Designing a minibinder against a bacterial DUF2249 protein

The binder covers a patch of a bacterial DUF2249 domain-containing protein where two helices meet the loops around them. Prolines and methionines make much of this surface greasy, and lysines line its edge.

Target sequence: MSEIKKEPIEVPGATVPFFTYKIGETQYYEFDTSKCGPPEPMVNAMAGLKLIDGPDKKLVMINHKKPMGLLAKIEENYQIEEEALPDGRVKLVFGYKPGASEQAKLDDSHCEG

Starting binder, 88 residues in four helices: SILREFRRAFEEEMRELGIEEDVDDAMREFYDYFFGGGEEEEAKKKKKKKKLKKKYKTPEALAERKRRMDELHDRMFERLQELLRRAQ

Structure prediction before any mutation:
Amino acid sequence: MSEIKKEPIEVPGATVPFFTYKIGETQYYEFDTSKCGPPEPMVNAMAGLKLIDGPDKKLVMINHKKPMGLLAKIEENYQIEEEALPDGRVKLVFGYKPGASEQAKLDDSHCEG
Amino acid sequence: SILREFRRAFEEEMRELGIEEDVDDAMREFYDYFFGGGEEEEAKKKKKKKKLKKKYKTPEALAERKRRMDELHDRMFERLQELLRRAQ
């Protein structure tokens, strides 16, 4: 397998480093708050979710706890895959879950500056 | 910073909802709502429940407090999204 090159990116509002990489047609954004206390996991997860504006983008969150309350709040809006890591951390992958009205408005939303 | 703006918004919404509690405690409760869990959380819940019963005295007052906190949590989730949108 070819090695995936993860490049740092600046994410507005983020307090930890974010990295991006592409696999196939999907752009991934990844961050790790597993060594952070409140409020950092919340802030960075929310900042990362803003990046997921279409089906070609996914957010990868690595954290020490499964954010059950956050997942319950957003599961209607995002596809969420969960994996327990061998060291006891959790890995979450958030994907776009289009609503009919959101899909219709994406082009108009990109016009505000 | 976004954390400073979020705190200011949190104080504002608490005032509008009539929640007269410490902002840091309320913010910690907000974060724990989204990221809490486990058996250590049960011990924290027991201590917190005792503190709230001392302050709010009646089941009706506790129910109203819960209603206001639920509304606060919904509002602050949306305010954080808005703050992050404007930060780009």

The patch runs from the target's P38 and P39, across M42 and M46, to G69, L70 and K73. Every structure and every shift in binding described here comes from computation, not from experiment. In each round, a script mutates the best design so far, and the result is compared with that design.

1. What happens with Y31Q in the binder's second helix and E39P in its third? The modelled interaction gets much stronger, and both mutations are kept. Y31 lay against the target's P38 and P39, whereas Q31 meets P38 and P41. Binder residues L3 and F6 gain contacts, but R85 no longer sits near the like charge of target K50. Binder position 39 has no lasting contact before or after, so any effect of the proline is probably indirect. The credit cannot be divided.

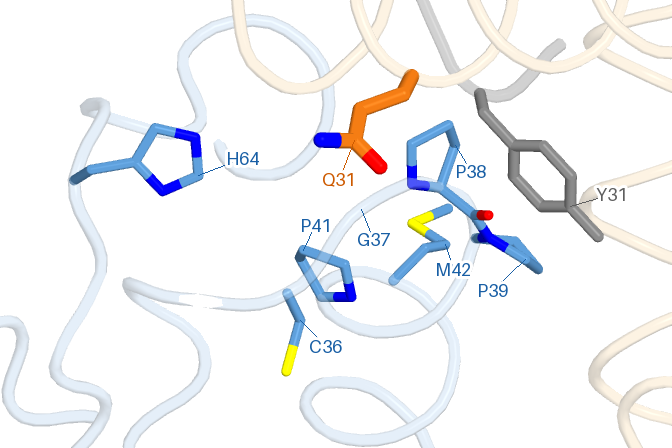
Y31Q near target P38, P39 and P41, with the old side chain in gray, the new one in orange and target residues in blue. Throughout, dashed lines are the polar contacts of just the one model drawn; the text goes by what most predictions agree on, which may be fewer bonds.

2. How does the binder fare with F6W and Q31E? It ranks far worse, so both are dropped. In the first helix, W6 rests on target P39 just as F6 did. E31 keeps target P38 but loses P41, and binder F35 lets go of target N63. A charge may be poorly suited to these prolines, though the bulkier tryptophan could also be responsible.

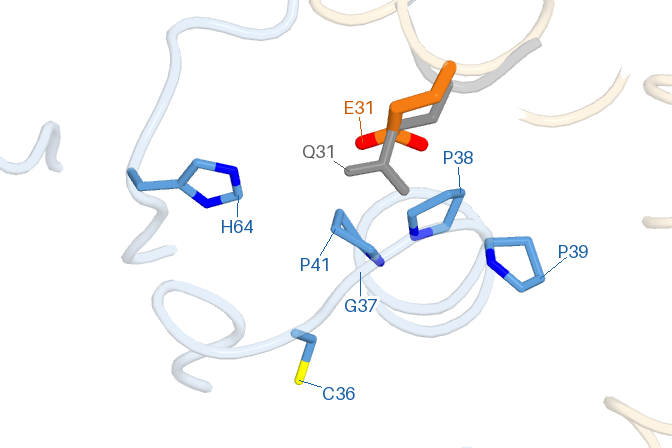
Q31E beside target P38, P39 and P41.

3. What do F77L and Q81P do in the fourth helix? The design ranks far worse, with no reliable placement on the target, and is discarded. F77 had covered the target's M42, M46 and K73, and Q81 had leaned on M46. Leucine offers less surface and proline disrupts helices, so either could undermine this side of the interface.

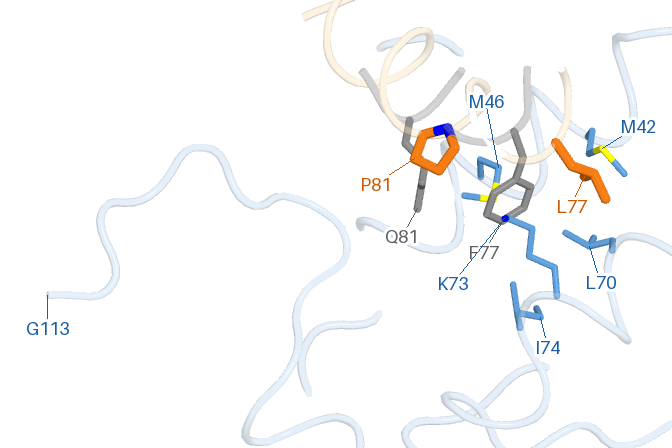
F77L and Q81P with target M42, M46, L70 and K73.

4. And the pair E41Y and D74E? The modelled interaction gets weaker, and the pair is set aside. Binder E41, in the third helix, formed a salt bridge with target K65, while Y41 finds no regular partner. E74 preserves the bridge that D74 made to target K73, but binder L84 loses target K50. Either mutation could account for the decline.

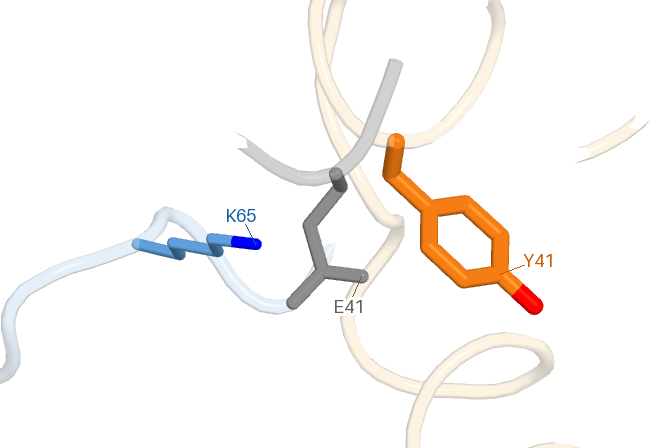
E41Y and target K65.

5. Where does the design land with Q31Y and D70R? It ranks far worse, and neither stays. The restored tyrosine touches target P38 and P41, as glutamine did, and binder position 70, in the fourth helix, stays clear of the target. Elsewhere, binder M27, F35 and E41 lose their hold on target P39, N63 and K65, respectively, which suggests a shift in how the binder sits.

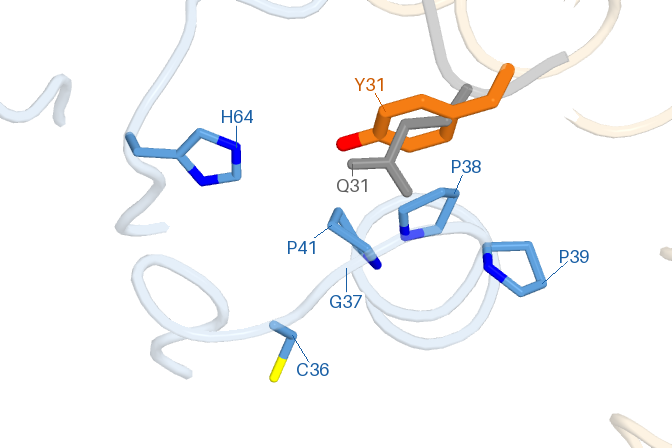
Q31Y near target P38 and P41.

6. What comes of F34W, alone, in the second helix? The modelled interaction gets stronger, making this the best design so far. Tryptophan keeps phenylalanine's contacts with target M42, G69 and L70 and adds K73. Backbone hydrogen bonds to G69 and L70 survive, though the one to M68 goes, as do the links from binder D74 to target K73 and binder L84 to target K50. The broader ring probably covers this greasy spot well enough to outweigh those losses.

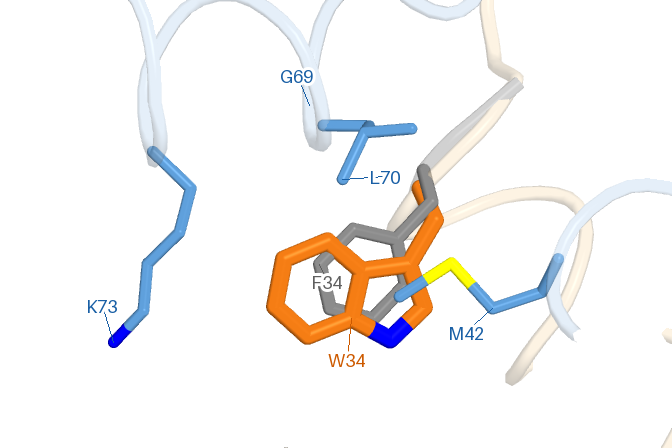
F34W among target M42, G69, L70 and K73.

7. What is the effect of Q31S? The design ranks worse, so glutamine remains. Serine still touches target P38 but no longer P41, and binder W34 regains a backbone hydrogen bond to target M68. With just one mutation involved, a reasonable inference is that serine is too short to span the prolines.

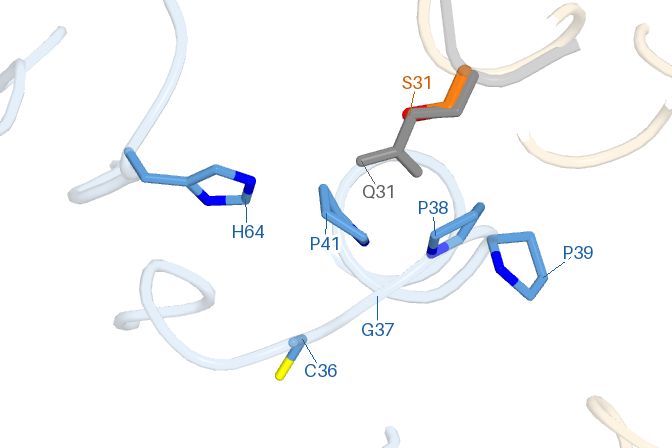
Q31S next to target P38 and P41.

8. How does L84M play out near the end of the fourth helix? The modelled interaction gets much weaker, and leucine stays. Methionine retains leucine's contacts with target G13, M46 and A47, adding V43 and a backbone hydrogen bond to K50. These contacts do not explain the drop. Perhaps leucine's shape fits better, or a more flexible chain costs more to hold still.

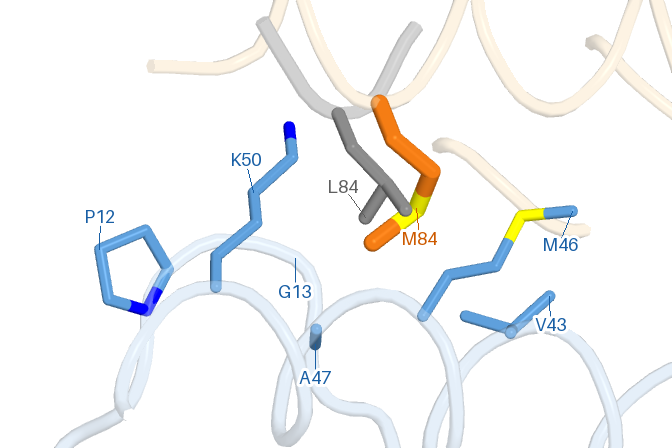
L84M with target G13, V43, M46, A47 and K50.

9. What if F30Y and F35Y each add a hydroxyl to the second helix? This version ranks far worse and goes no further. F30 sat against target M42, which Y30 only grazes. F35 nestled among target P41, M42, M61, N63 and P67, but Y35 holds only the prolines. Burying a hydroxyl without a partner is costly, which may be why the rings withdraw.

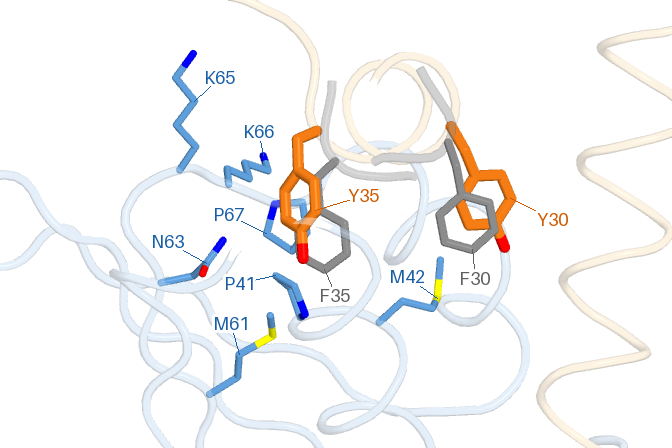
F35Y and F30Y near target P41, M42, M61, N63 and P67.

10. What about M27Y and F35M in the same helix? The modelled interaction gets much weaker, and both are rejected. Binder position 27 makes only glancing contact either way. M35 gives up target M42, M61 and N63 for P38 and K65, while binder W34 loses some of its grip on target G69 and K73. Despite gains elsewhere, this hints that the pocket prefers phenylalanine, though M27Y may contribute.

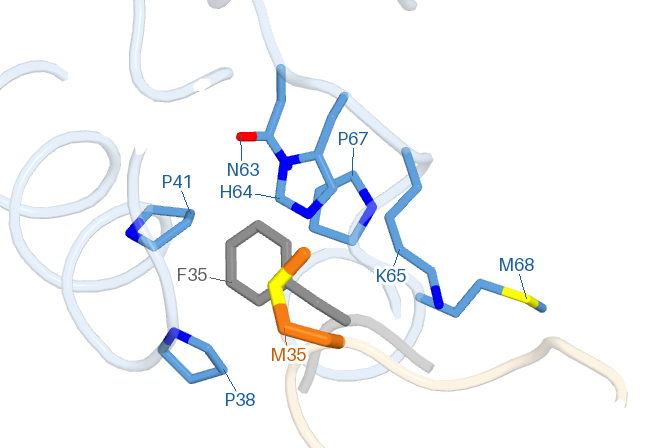
F35M among target P38, P41, K65 and P67.

11. How do W34Y and L84I compare? Together they rank worse and are not kept. Y34 has all the same partners as tryptophan, backbone hydrogen bonds included. I84 keeps target M46 and A47 but trades G13 for K50. A smaller ring may cover less surface, and isoleucine's branching near the backbone suits a helix less well, but the effects cannot be separated.

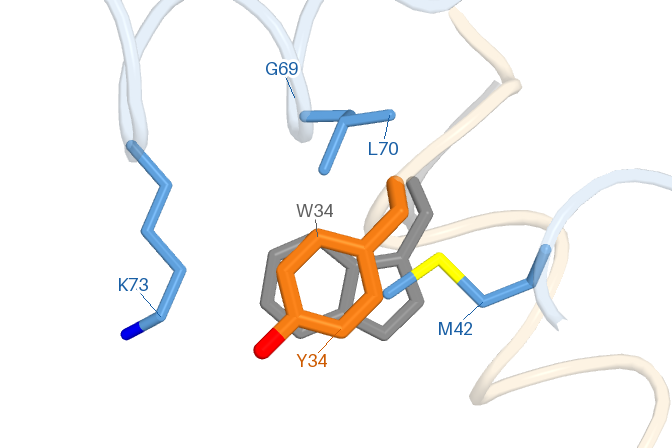
W34Y against target M42, G69, L70 and K73.

12. What follows from the binder mutations G37W and E40W? The modelled interaction gets weaker, so neither is adopted. Binder G37, in the loop after the second helix, brushed target K65, and W37 loses even that. At binder position 40, where glutamate had no lasting contact, tryptophan merely skims target H64 and K65. The rings find little to cover, and losing glycine may strain the turn.

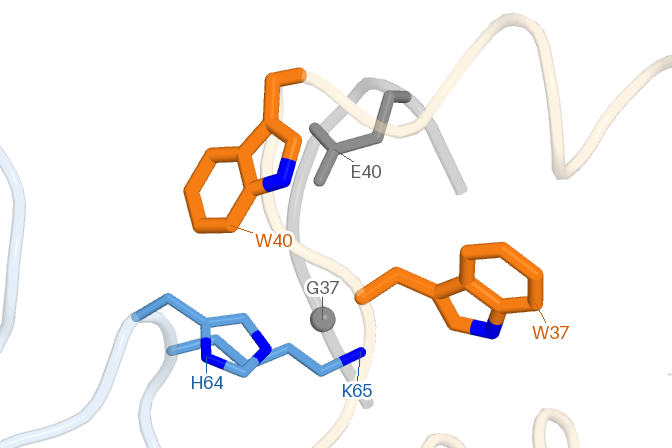
G37W and E40W near target H64 and K65.

13. What do Y33K and L84A bring? They rank far worse, leaving the binder without a trustworthy predicted position, and are abandoned. Y33, in the second helix, had lightly touched target G69, while L84 had covered target G13, M46 and A47. Alanine probably leaves that patch underfilled, although the new lysine may matter too.

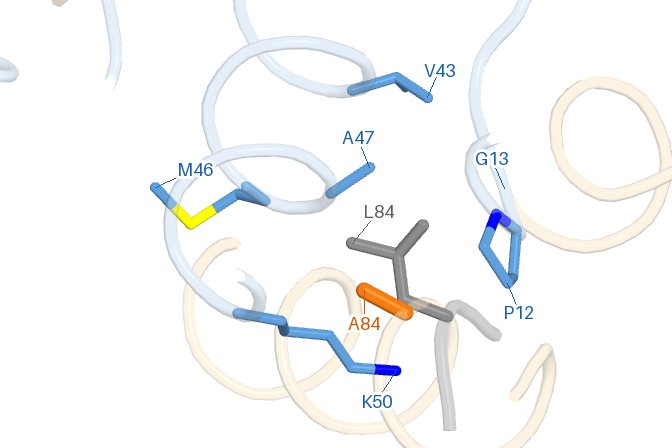
L84A with target G13, M46 and A47.

14. How does Q31Y combine with W34Y? The design ranks far worse, and the best design so far stands. Both tyrosines keep their predecessors' partners: target P38 and P41 for position 31, and M42, G69, L70 and K73 for position 34. The losses appear in the binder's first helix, where I2, L3 and F6 part from target V43, E40 and P39, respectively. The larger residue at 31 might be nudging that helix away.

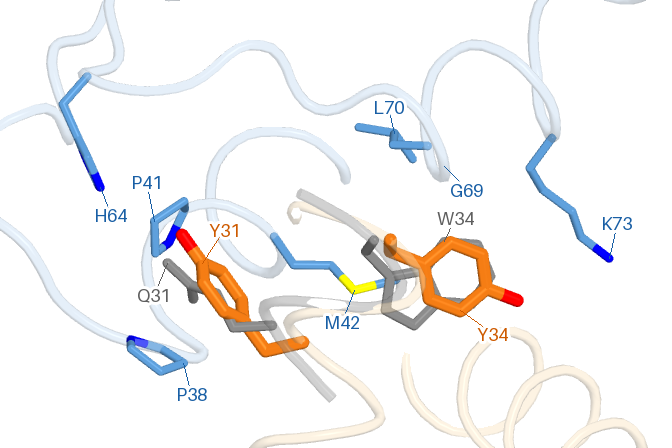
W34Y and Q31Y with target P38, P41, M42, G69, L70 and K73.

15. What about L3K and A87R, at opposite ends of the binder? The result ranks far worse and is dropped, as no dependable bound arrangement emerges. L3 had rested against target T15, P39 and E40, and A87 had just reached target P12 and G13. Long, charged side chains may fit these spots poorly, even with the target's acidic E40 nearby.

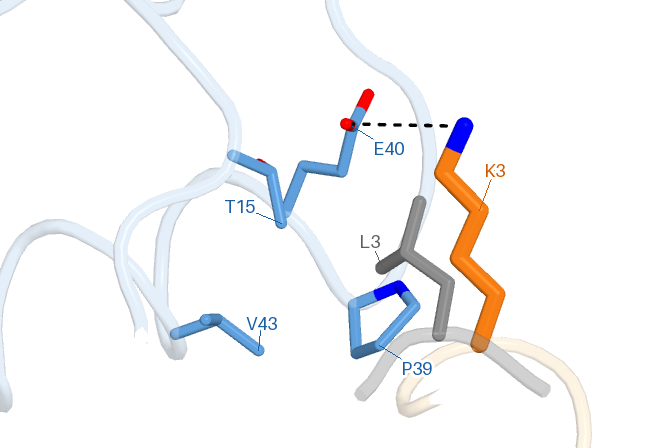
L3K near target T15, P39, E40 and V43.

16. What happens when E41Y is paired with F77W? The modelled interaction gets stronger, and both mutations carry forward. Y41 again gives up the salt bridge to target K65. W77 keeps phenylalanine's contacts with target M42, M46 and K73 and extends to L70 and I74. Binder Q31 and Y33 also gain hydrogen bonds to the backbone of target C36 and G69, respectively. The larger ring is a plausible cause, but it is not tested alone.

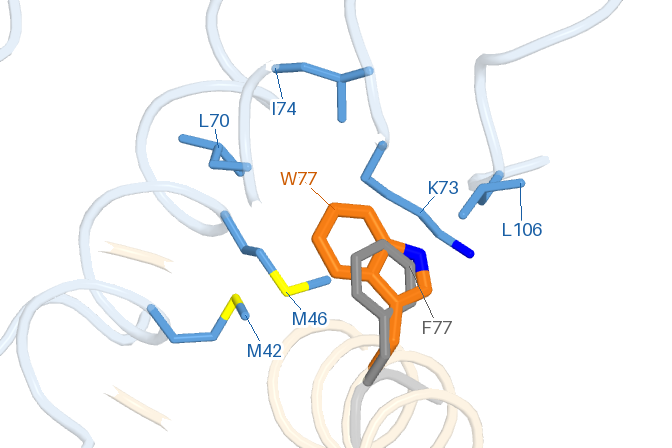
F77W among target M42, M46, L70, K73 and I74.

17. How do R28E and Y33R fare in the second helix? The design ranks far worse, and both are discarded. Binder position 28 only brushes target P38 with either charge. Y33 lay against target G69 and made a backbone hydrogen bond to it, whereas R33 has only a faint contact, and binder Q31 loses target G37. A flat ring may suit the exposed glycine better, though the charge reversal at 28 could also hurt.

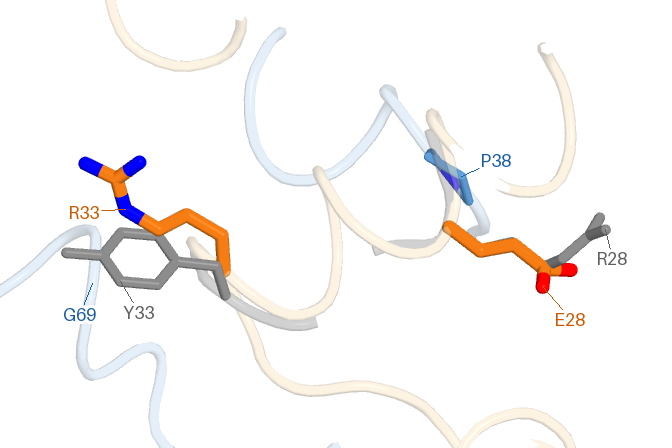
Y33R and R28E near target G69 and P38.

The best design overall comes from round 16 and carries Y31Q, F34W, E39P, E41Y and F77W. It ranks far better than the start, and its interface is predicted with confidence.

Final binder: SILREFRRAFEEEMRELGIEEDVDDAMREFQDYWFGGGPEYEAKKKKKKKKLKKKYKTPEALAERKRRMDELHDRMWERLQELLRRAQ

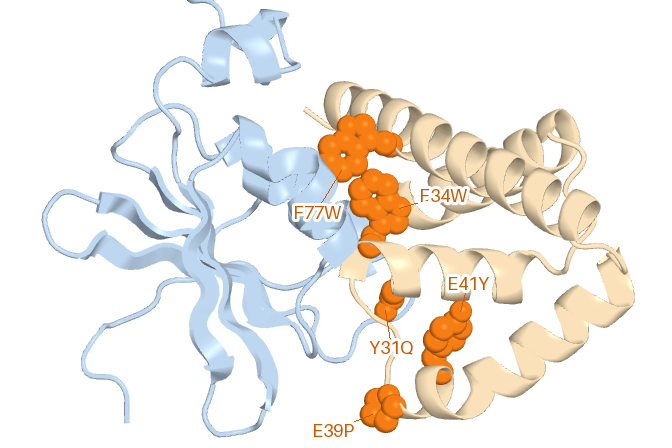
The final complex, with the target in pale blue, the binder in pale orange and side chains that differ from the start as orange spheres.

So what does this target want? The predictions favor an aromatic core around its M42 and L70: tryptophan at binder positions 34 and 77, and phenylalanine at 30 and 35. Of these, only W34 is supported by a mutation made alone. They also favor leucine at 84 against target G13, M46 and A47, with binder L80 and Q81 helping to cover M46, and binder L3 and F6 resting on target P39.

Around that core, the favored design uses the target's backbone. Binder Q31 spans the target's prolines and hydrogen bonds to C36, binder Y33 and W34 bond to the stretch at G69 and L70, and binder G36 and G37 bond to H64. Binder E42 supplies a salt bridge to target K65.

The predictions argue against serine at binder position 31 and methionine at 84. More tentatively, since these mutations come in pairs, they discourage charges at 3, 31 and 33, tyrosine at 30, 31, 34 and 35, smaller side chains at 35, 77 and 84, proline at 81, and bulk at 37. They appear to reward a close fit to the greasy patch more than simply touching more of it.